Q: What surface of the Tilletia dynein light chain does this 73-residue minibinder cover?

The target is: MSATNDSLLGSGPQPSGASTSSASTAGVAGLGAGSAGAPPPQPQQQQSAVIKNVDMTEEMQKSVIEIAAAALNQFSVEKDVAAHVKRTLDTQFGPTWHAVVGKNYGSYVTHETRHFIYFYIGPMAFLLWRA

The starting binder is: LIKLIRQVILPNAKAQVFYDSDERMYRHTLRKRRINDDGKIVLVLFELYYDDDQDDDDIENTIDQFLDIAVTN

This is the structural model for those sequences.
């Protein structure tokens, strides 16, 4: 029940585009497993982030996931969460970031190298990229 | 059967939202041209898709986020 558990993530990068990806590769901290080696876990937890696809340094991944988690604590409407995350990323890492926050979607985007991540916190999927 | 649900056409962007009744999916497509910080033209291609089993409010929220990307730099 605590929203402050940190579960962090690291994940092998994948080419751009939204696909599964790293689920197996990054298998680092328990991710390759998710719960059972399957990709994303079911809705869950707020603090546990499950990275599905990524092309981003591990340090930036940590920052981005923390920003997303904080936004979920501050806003309840998905588009407000997305707007907040995008603005925060623009400020911290430079424009122009784009964000989509929602449930159960797939995507494809063109993005700057090393500036793409697609991950879940609980049931909420975050698609964040710079282009 | 594919139906166009929403469309925004701007000088530098075209965003469309379709519903495919055979696949029972929504699909959003964006093609946008913008100039980056280096002064170069960048093509922003973005596609988003999901099943129709979500609440209407969630679908509308996703469409709003998508269209905001189309109209905002």
């Amino acid at each position: 029940m605590s929203a402050t558990n940190d579960s962090l993530l690291g994940s092998g990068p994948q080419p751009s585009g939204a696909s599964t990806s790293s689920a197996s590769t990054a298998g680092v901290a328990g991710l390759g497993a998710g719960s059972a080696g399957a990709p994303p876990p079911q809705p869950q937890q707020q603090q546990s982030a499950v990275i599905k696809n990524v092309d981003m340094t591990e340090e930036m991944q940590k920052s981005v996931i923390e920003i997303a988690a904080a936004a979920l604590n501050q806003f309840s409407v998905e588009k407000d969460v997305a707007a907040h995350v995008k603005r925060t990323l623009d400020t911290q890492f430079g424009p122009t970031w784009h964000a989509v926050v929602g449930k159960n979607y797939g995507s494809y985007v063109t993005h700057e190298t090393r500036h793409f991540i697609y991950f879940y916190i609980g049931p909420m999927a975050f698609l964040l990229w710079r282009a | 059967l594919i139906k166009l649900i929403r469309q925004v056409i701007l000088p530098n962007a075209k965003a469309q939202v379709f519903y495919d009744s055979d696949e029972r999916m929504y699909r959003h497509t964006l093609r946008k041209r913008r100039i980056n910080d280096d002064g170069k033209i960048v093509l922003v291609l973005f596609e988003l898709y999901y099943d129709d089993d979500q609440d209407d409010d969630d679908i509308e929220n996703t469409i709003d986020q998508f269209l905001d990307i189309a109209v905002t730099n």

A: It covers the edge of a β-sheet and the groove beside it. The binder's fourth strand pairs with the backbone of target G106, Y108 and T110, while its helix lies against target H98, V101 and the helix bearing E78 and K79. All structures and outcomes here come from computational prediction, with no laboratory measurement behind them. Each variant mutates the binder and is compared with the best design so far, called the reference.

Q: Were the binder to carry R34→Y and L48→Q, how would it fare?

A: Likely far worse than the reference. In the starting binder, R34 on the third strand hydrogen-bonds to the backbone of target A131, and L48 on the fourth rests against target V100 and Y105. The variant cannot be placed reliably, so its contacts are unknown. Losing the hydrogen bond or putting a polar group in a hydrophobic patch could each hurt.

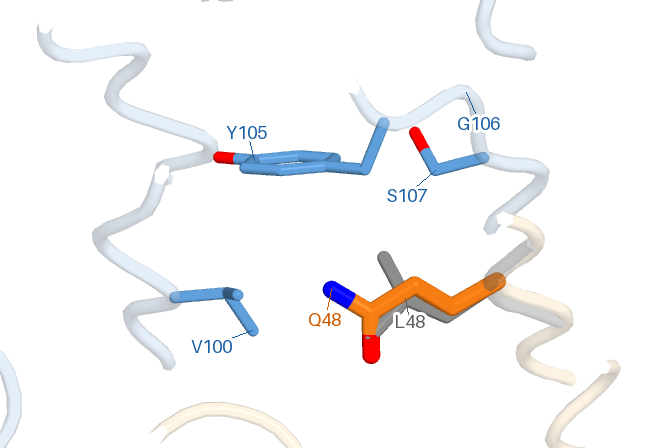
L48→Q laid onto the earlier pose near target V100 and Y105, with the old side chain gray, the new one orange and target residues blue. Here and below, any dashes link polar atoms that lie close in one sampled model; the text counts only contacts that most of the models share.

Q: How does R34→I alone affect recognition of the target?

A: Predicted recognition suffers greatly, again with no dependable pose. An isoleucine side chain cannot hydrogen-bond to target A131, which may be the reason. The starting design remains the reference.

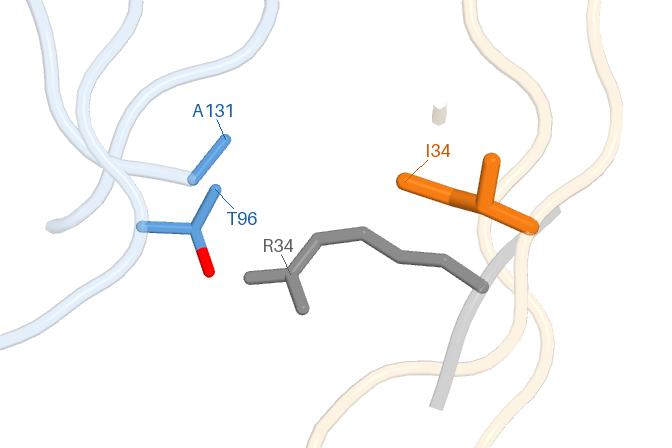
R34→I beside target T96 and A131.

Q: Should I worry that F46→A with Y49→W might wreck binding?

A: No, predicted binding improves greatly, and this becomes the reference. Both sit on the binder's pairing strand. F46 touches target V100, V109, L127 and W129, whereas alanine reaches only V109. W49 keeps the backbone bond to target G106 and the packing against G106 and S107, and adds Y108. Elsewhere, binder V44 meets target H98, binder L48 meets target S107, and the backbone of binder N73 bonds to target K86. Removing a bulky ring may let the binder settle closer, but this variant cannot separate the mutations.

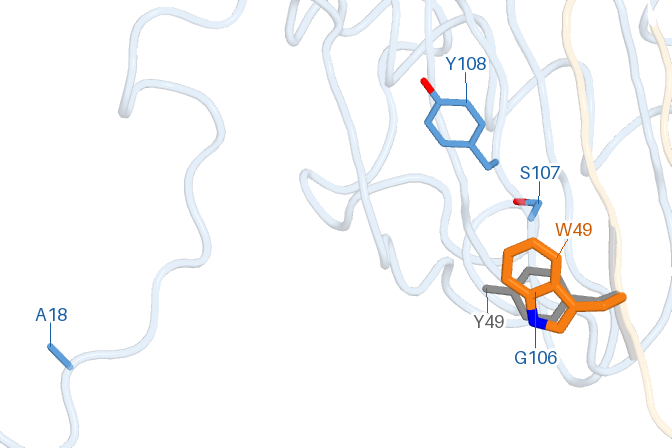
Y49→W beside target G106, S107 and Y108.

Q: Would T62→L make a stronger or weaker binder?

A: Stronger, by prediction, so it is carried forward. Threonine at this helix position has no lasting contact with the target, while leucine lies against target Y105. Covering that aromatic ring with a hydrophobic side chain plausibly outweighs the lost salt bridge between binder D58 and target K103.

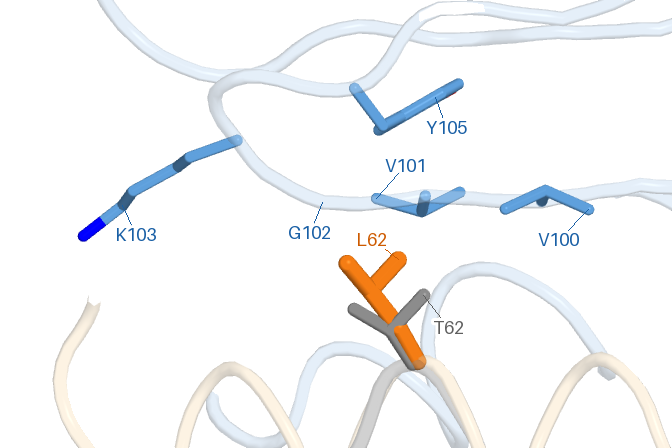
T62→L near target Y105, with the old binder laid onto the new pose.

Q: Which way does affinity move with Y50→M and L62→A?

A: Downward, as modelled, so neither is kept. Methionine still touches target Y105, as the tyrosine does, but alanine falls short of it. Binder Q54 gains a contact with target N104. Losing the leucine's packing is a reasonable explanation, though Y50→M may contribute.

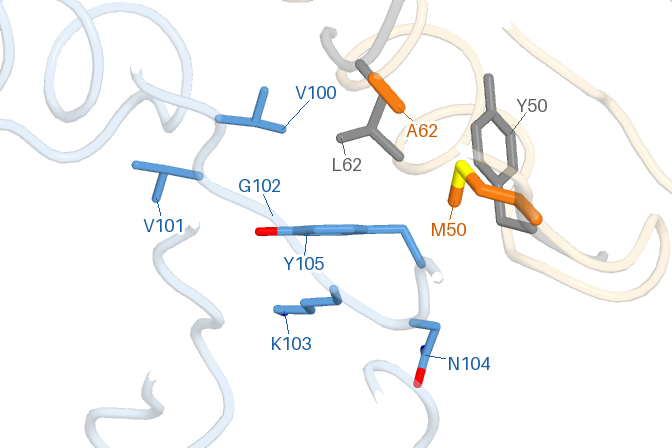
Y50→M and L62→A near target K103, N104 and Y105.

Q: Does R34→H raise, lower or preserve binding?

A: It is predicted to preserve it. Histidine retains the hydrogen bond to the backbone of target A131 and leans on target T96, while binder D37 and V42 pick up target P95 and A131 respectively. This suggests that hydrogen bonding matters more here than arginine's length. With no clear gain, the reference keeps R34.

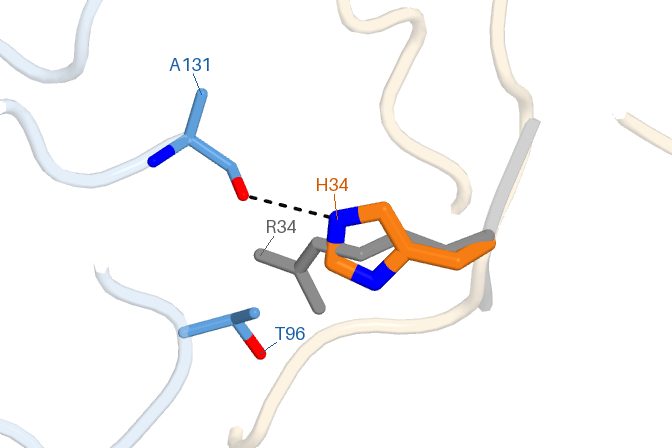
R34→H beside target T96 and A131.

Q: How would the binder fare with the reversal W49→Y?

A: Likely on par with the reference, which keeps W49. Tyrosine holds the backbone bond to target G106 but gives up target Y108. Binder R34 gains a hydrogen bond to target T96, and binder I69 loses target H98. Since tryptophan appears dispensable, F46→A probably supplies most of the pair's earlier gain.

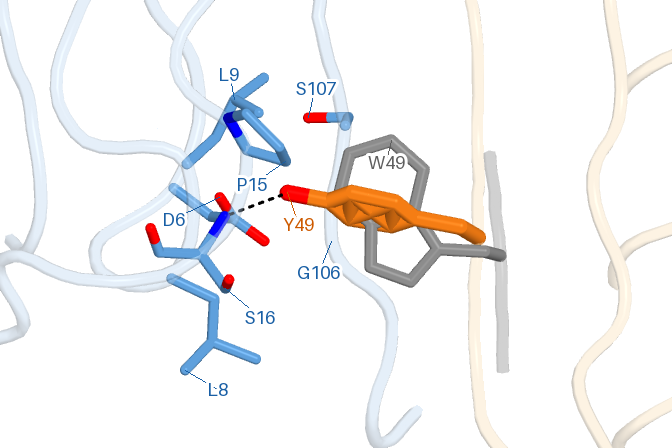
W49→Y beside target G106 and S107.

Q: What does I69→L do to recognition?

A: Predicted recognition improves, and L69 joins the reference. Isoleucine on the binder's helix sits against target H98 and W129, whereas leucine only grazes target H98, A99, V100 and W129. Binder R34 also gains a hydrogen bond to target T96. Leucine generally suits a helix better, but these light contacts do not clearly explain the gain.

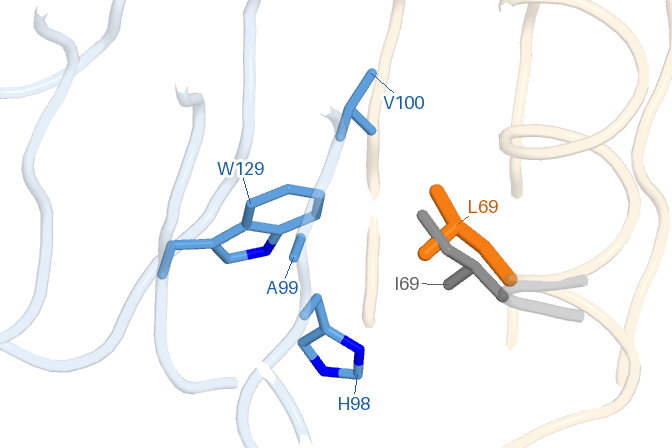
I69→L among target H98, A99, V100 and W129.

Q: Is there reason to fear D58→E?

A: No, it is expected to leave binding alone, and D58 stays. The longer side chain reaches from the helix to target G102 and K103 and hydrogen-bonds to the K103 backbone. Both acids sit near the like charge of target E78, and the added contacts bring no evident benefit.

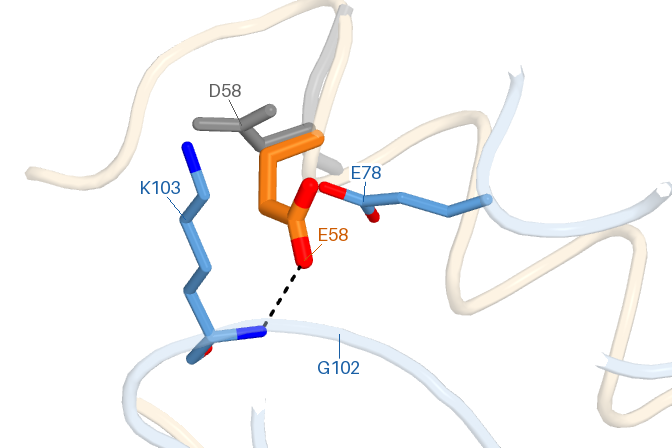
D58→E near target E78, G102 and K103.

Q: With W49→Q, would you call the binder stronger or weaker?

A: Neither, as predicted binding is comparable and W49 stays. Glutamine loses the ring's contacts with target S7, S107 and Y108 but still touches G106 and pairs with its backbone. Binder L48 picks up target S107. Backbone pairing, shared by tyrosine, tryptophan and glutamine, seems to be this position's main job.

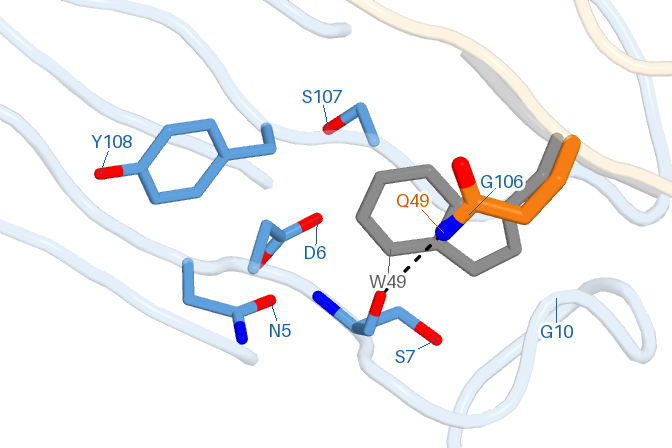
W49→Q near target S7, G106, S107 and Y108.

Q: Where does affinity go with L1→M and D37→E?

A: Computed affinity stays put, and so does the reference. Both are loop positions in the binder. Neither residue at position 1 engages the target steadily, and either acid at 37 merely brushes target P95, so the interface hardly changes.

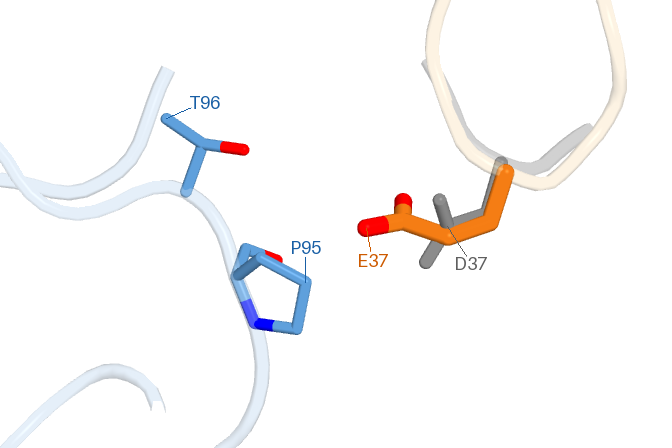
D37→E beside target P95 and T96.

Q: Is binding raised, lowered or preserved by A46→L?

A: Preserved, according to the prediction, and A46 is retained. In the current reference alanine touches target W129, and leucine adds target V109. The site evidently has room for more than a methyl group, so phenylalanine's apparent drawback may be its broad, rigid ring.

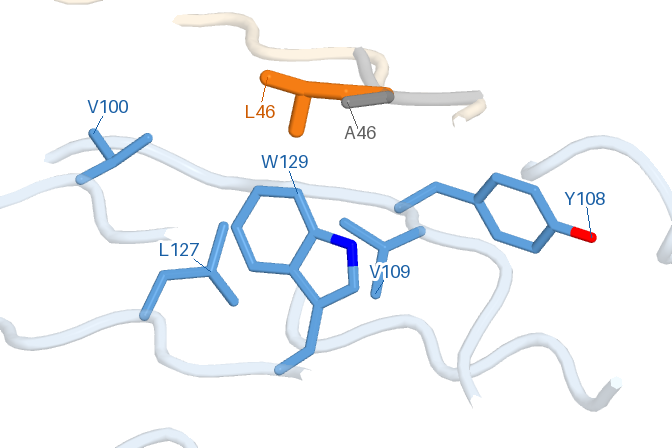
A46→L among target V100, V109, L127 and W129.

Q: How would a variant carrying N61→D compare?

A: Likely level with the reference, so it is not adopted. Asparagine on the binder's helix hydrogen-bonds to target E78 and the backbone of V101. Aspartate instead bonds to the backbone of target K79 and lies against E78 and K79. These contacts may offset bringing another negative charge near E78.

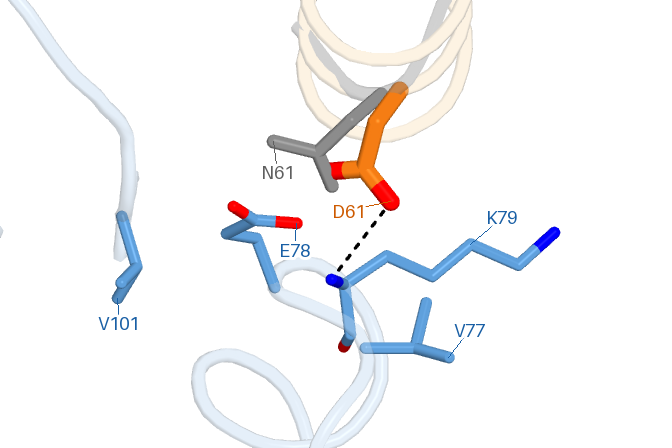
N61→D near target E78, K79 and V101, with the old binder laid onto the new pose.

Q: Can you explain how R34→H with L69→W affects recognition?

A: Modelled recognition suffers greatly, and neither is kept. H34 still bonds to the backbone of target A131 but lacks arginine's contacts with target T96. W69 presses against target H98 and W129 and hydrogen-bonds to H98. Meanwhile binder L43 loses its backbone bond to target T110, and binder V44 loses target H98. Since R34→H alone is tolerated in an earlier reference, suspicion falls on tryptophan's bulk displacing the neighbouring strand, though that mutation is not isolated.

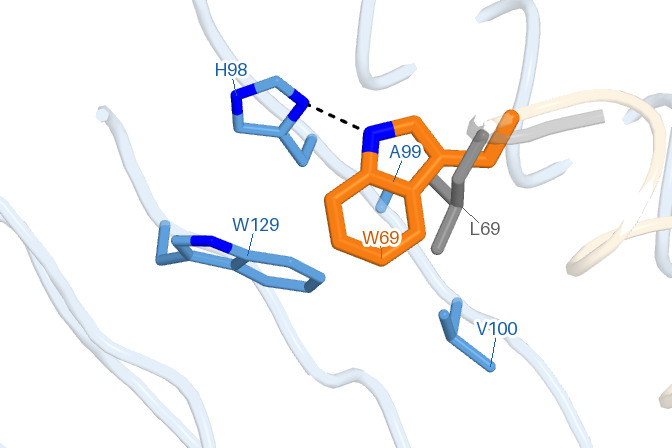
L69→W among target H98, A99, V100 and W129.

Q: Should I be concerned about Q65→V with L69→M?

A: Yes, binding is predicted to worsen, so the reference stands. On the binder's helix, Q65 touches target K79 and V101 and hydrogen-bonds to the V101 backbone. Valine touches target K79 and V100 but cannot make that bond. M69 rests on target V100 and W129. Binder L48 gains target S107, while binder L43 again loses its bond to target T110. The missing hydrogen bonds may explain the decline, but either mutation could be responsible.

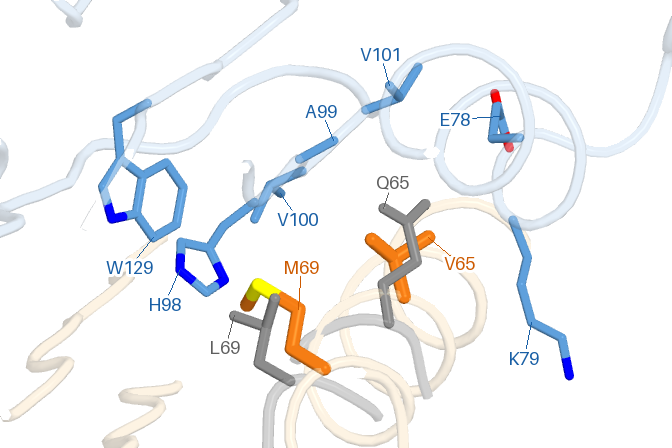
Q65→V and L69→M near target K79, V100, V101 and W129.

Q: Does Q16→E give a stronger or weaker binder?

A: Neither, in the prediction, and Q16 stays. This position on the binder's second strand makes no persistent target contact with either side chain, so the new charge probably has little to act on.

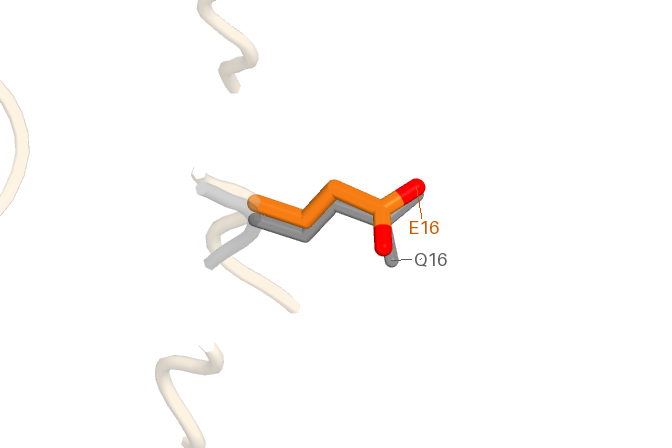
Q16→E, with no target residue close enough to be drawn.

Q: In which direction does R34→V move affinity?

A: Predicted affinity moves downward, so R34 stays. Arginine hydrogen-bonds to target T96 and the backbone of A131, while valine only skims A131. Binder L43 also loses its backbone bond to target T110. Together with the isoleucine and histidine variants, this suggests the position needs a hydrogen-bond donor that reaches the target's last residue.

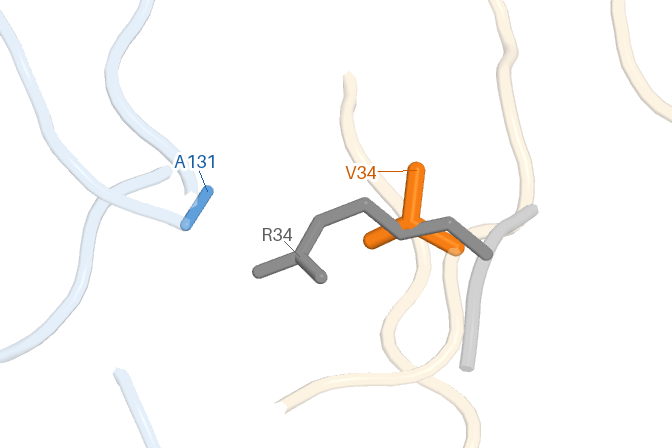
R34→V beside target A131, with the old binder laid onto the new pose.

Q: Which design comes out best overall?

A: The one carrying F46→A, Y49→W, T62→L and I69→L. It is predicted to bind far better than the start, with a confidently modelled interface.

Its sequence is: LIKLIRQVILPNAKAQVFYDSDERMYRHTLRKRRINDDGKIVLVLAELWYDDDQDDDDIENLIDQFLDLAVTN

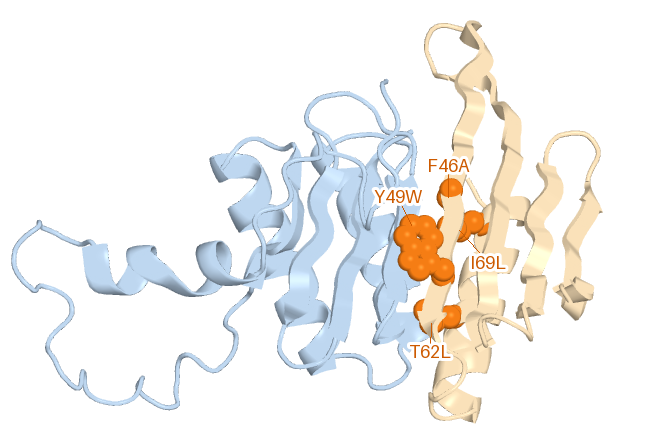
The final complex, with the target pale blue, the binder pale orange and side chains that differ from the start as orange spheres.

Q: What does this target want from a binder?

A: The predictions favor a strand that extends the target's sheet, with binder positions 45, 47 and 49 pairing with target T110, Y108 and G106. The side chain at 49 can be tyrosine, tryptophan or glutamine. At binder position 46, alanine or leucine appears preferable to phenylalanine. Target Y105 is best surrounded by hydrophobic side chains, here binder L48, Y50 and L62. At binder position 34, the predictions favor arginine or histidine, donating a hydrogen bond to the backbone of target A131. On the binder's helix they favor leucine at 69 and, less certainly, glutamine at 65 reaching the backbone of target V101.

They argue against isoleucine or valine at binder position 34. Glutamine at 48, alanine at 62, valine at 65 and tryptophan at 69 are also suspect, though each appears only alongside another mutation. Extra contacts alone, as at 46 and 58, bring no predicted gain, and several poorer variants lose the bond between binder L43 and target T110, so added bulk seems best avoided wherever it might disturb the paired strand.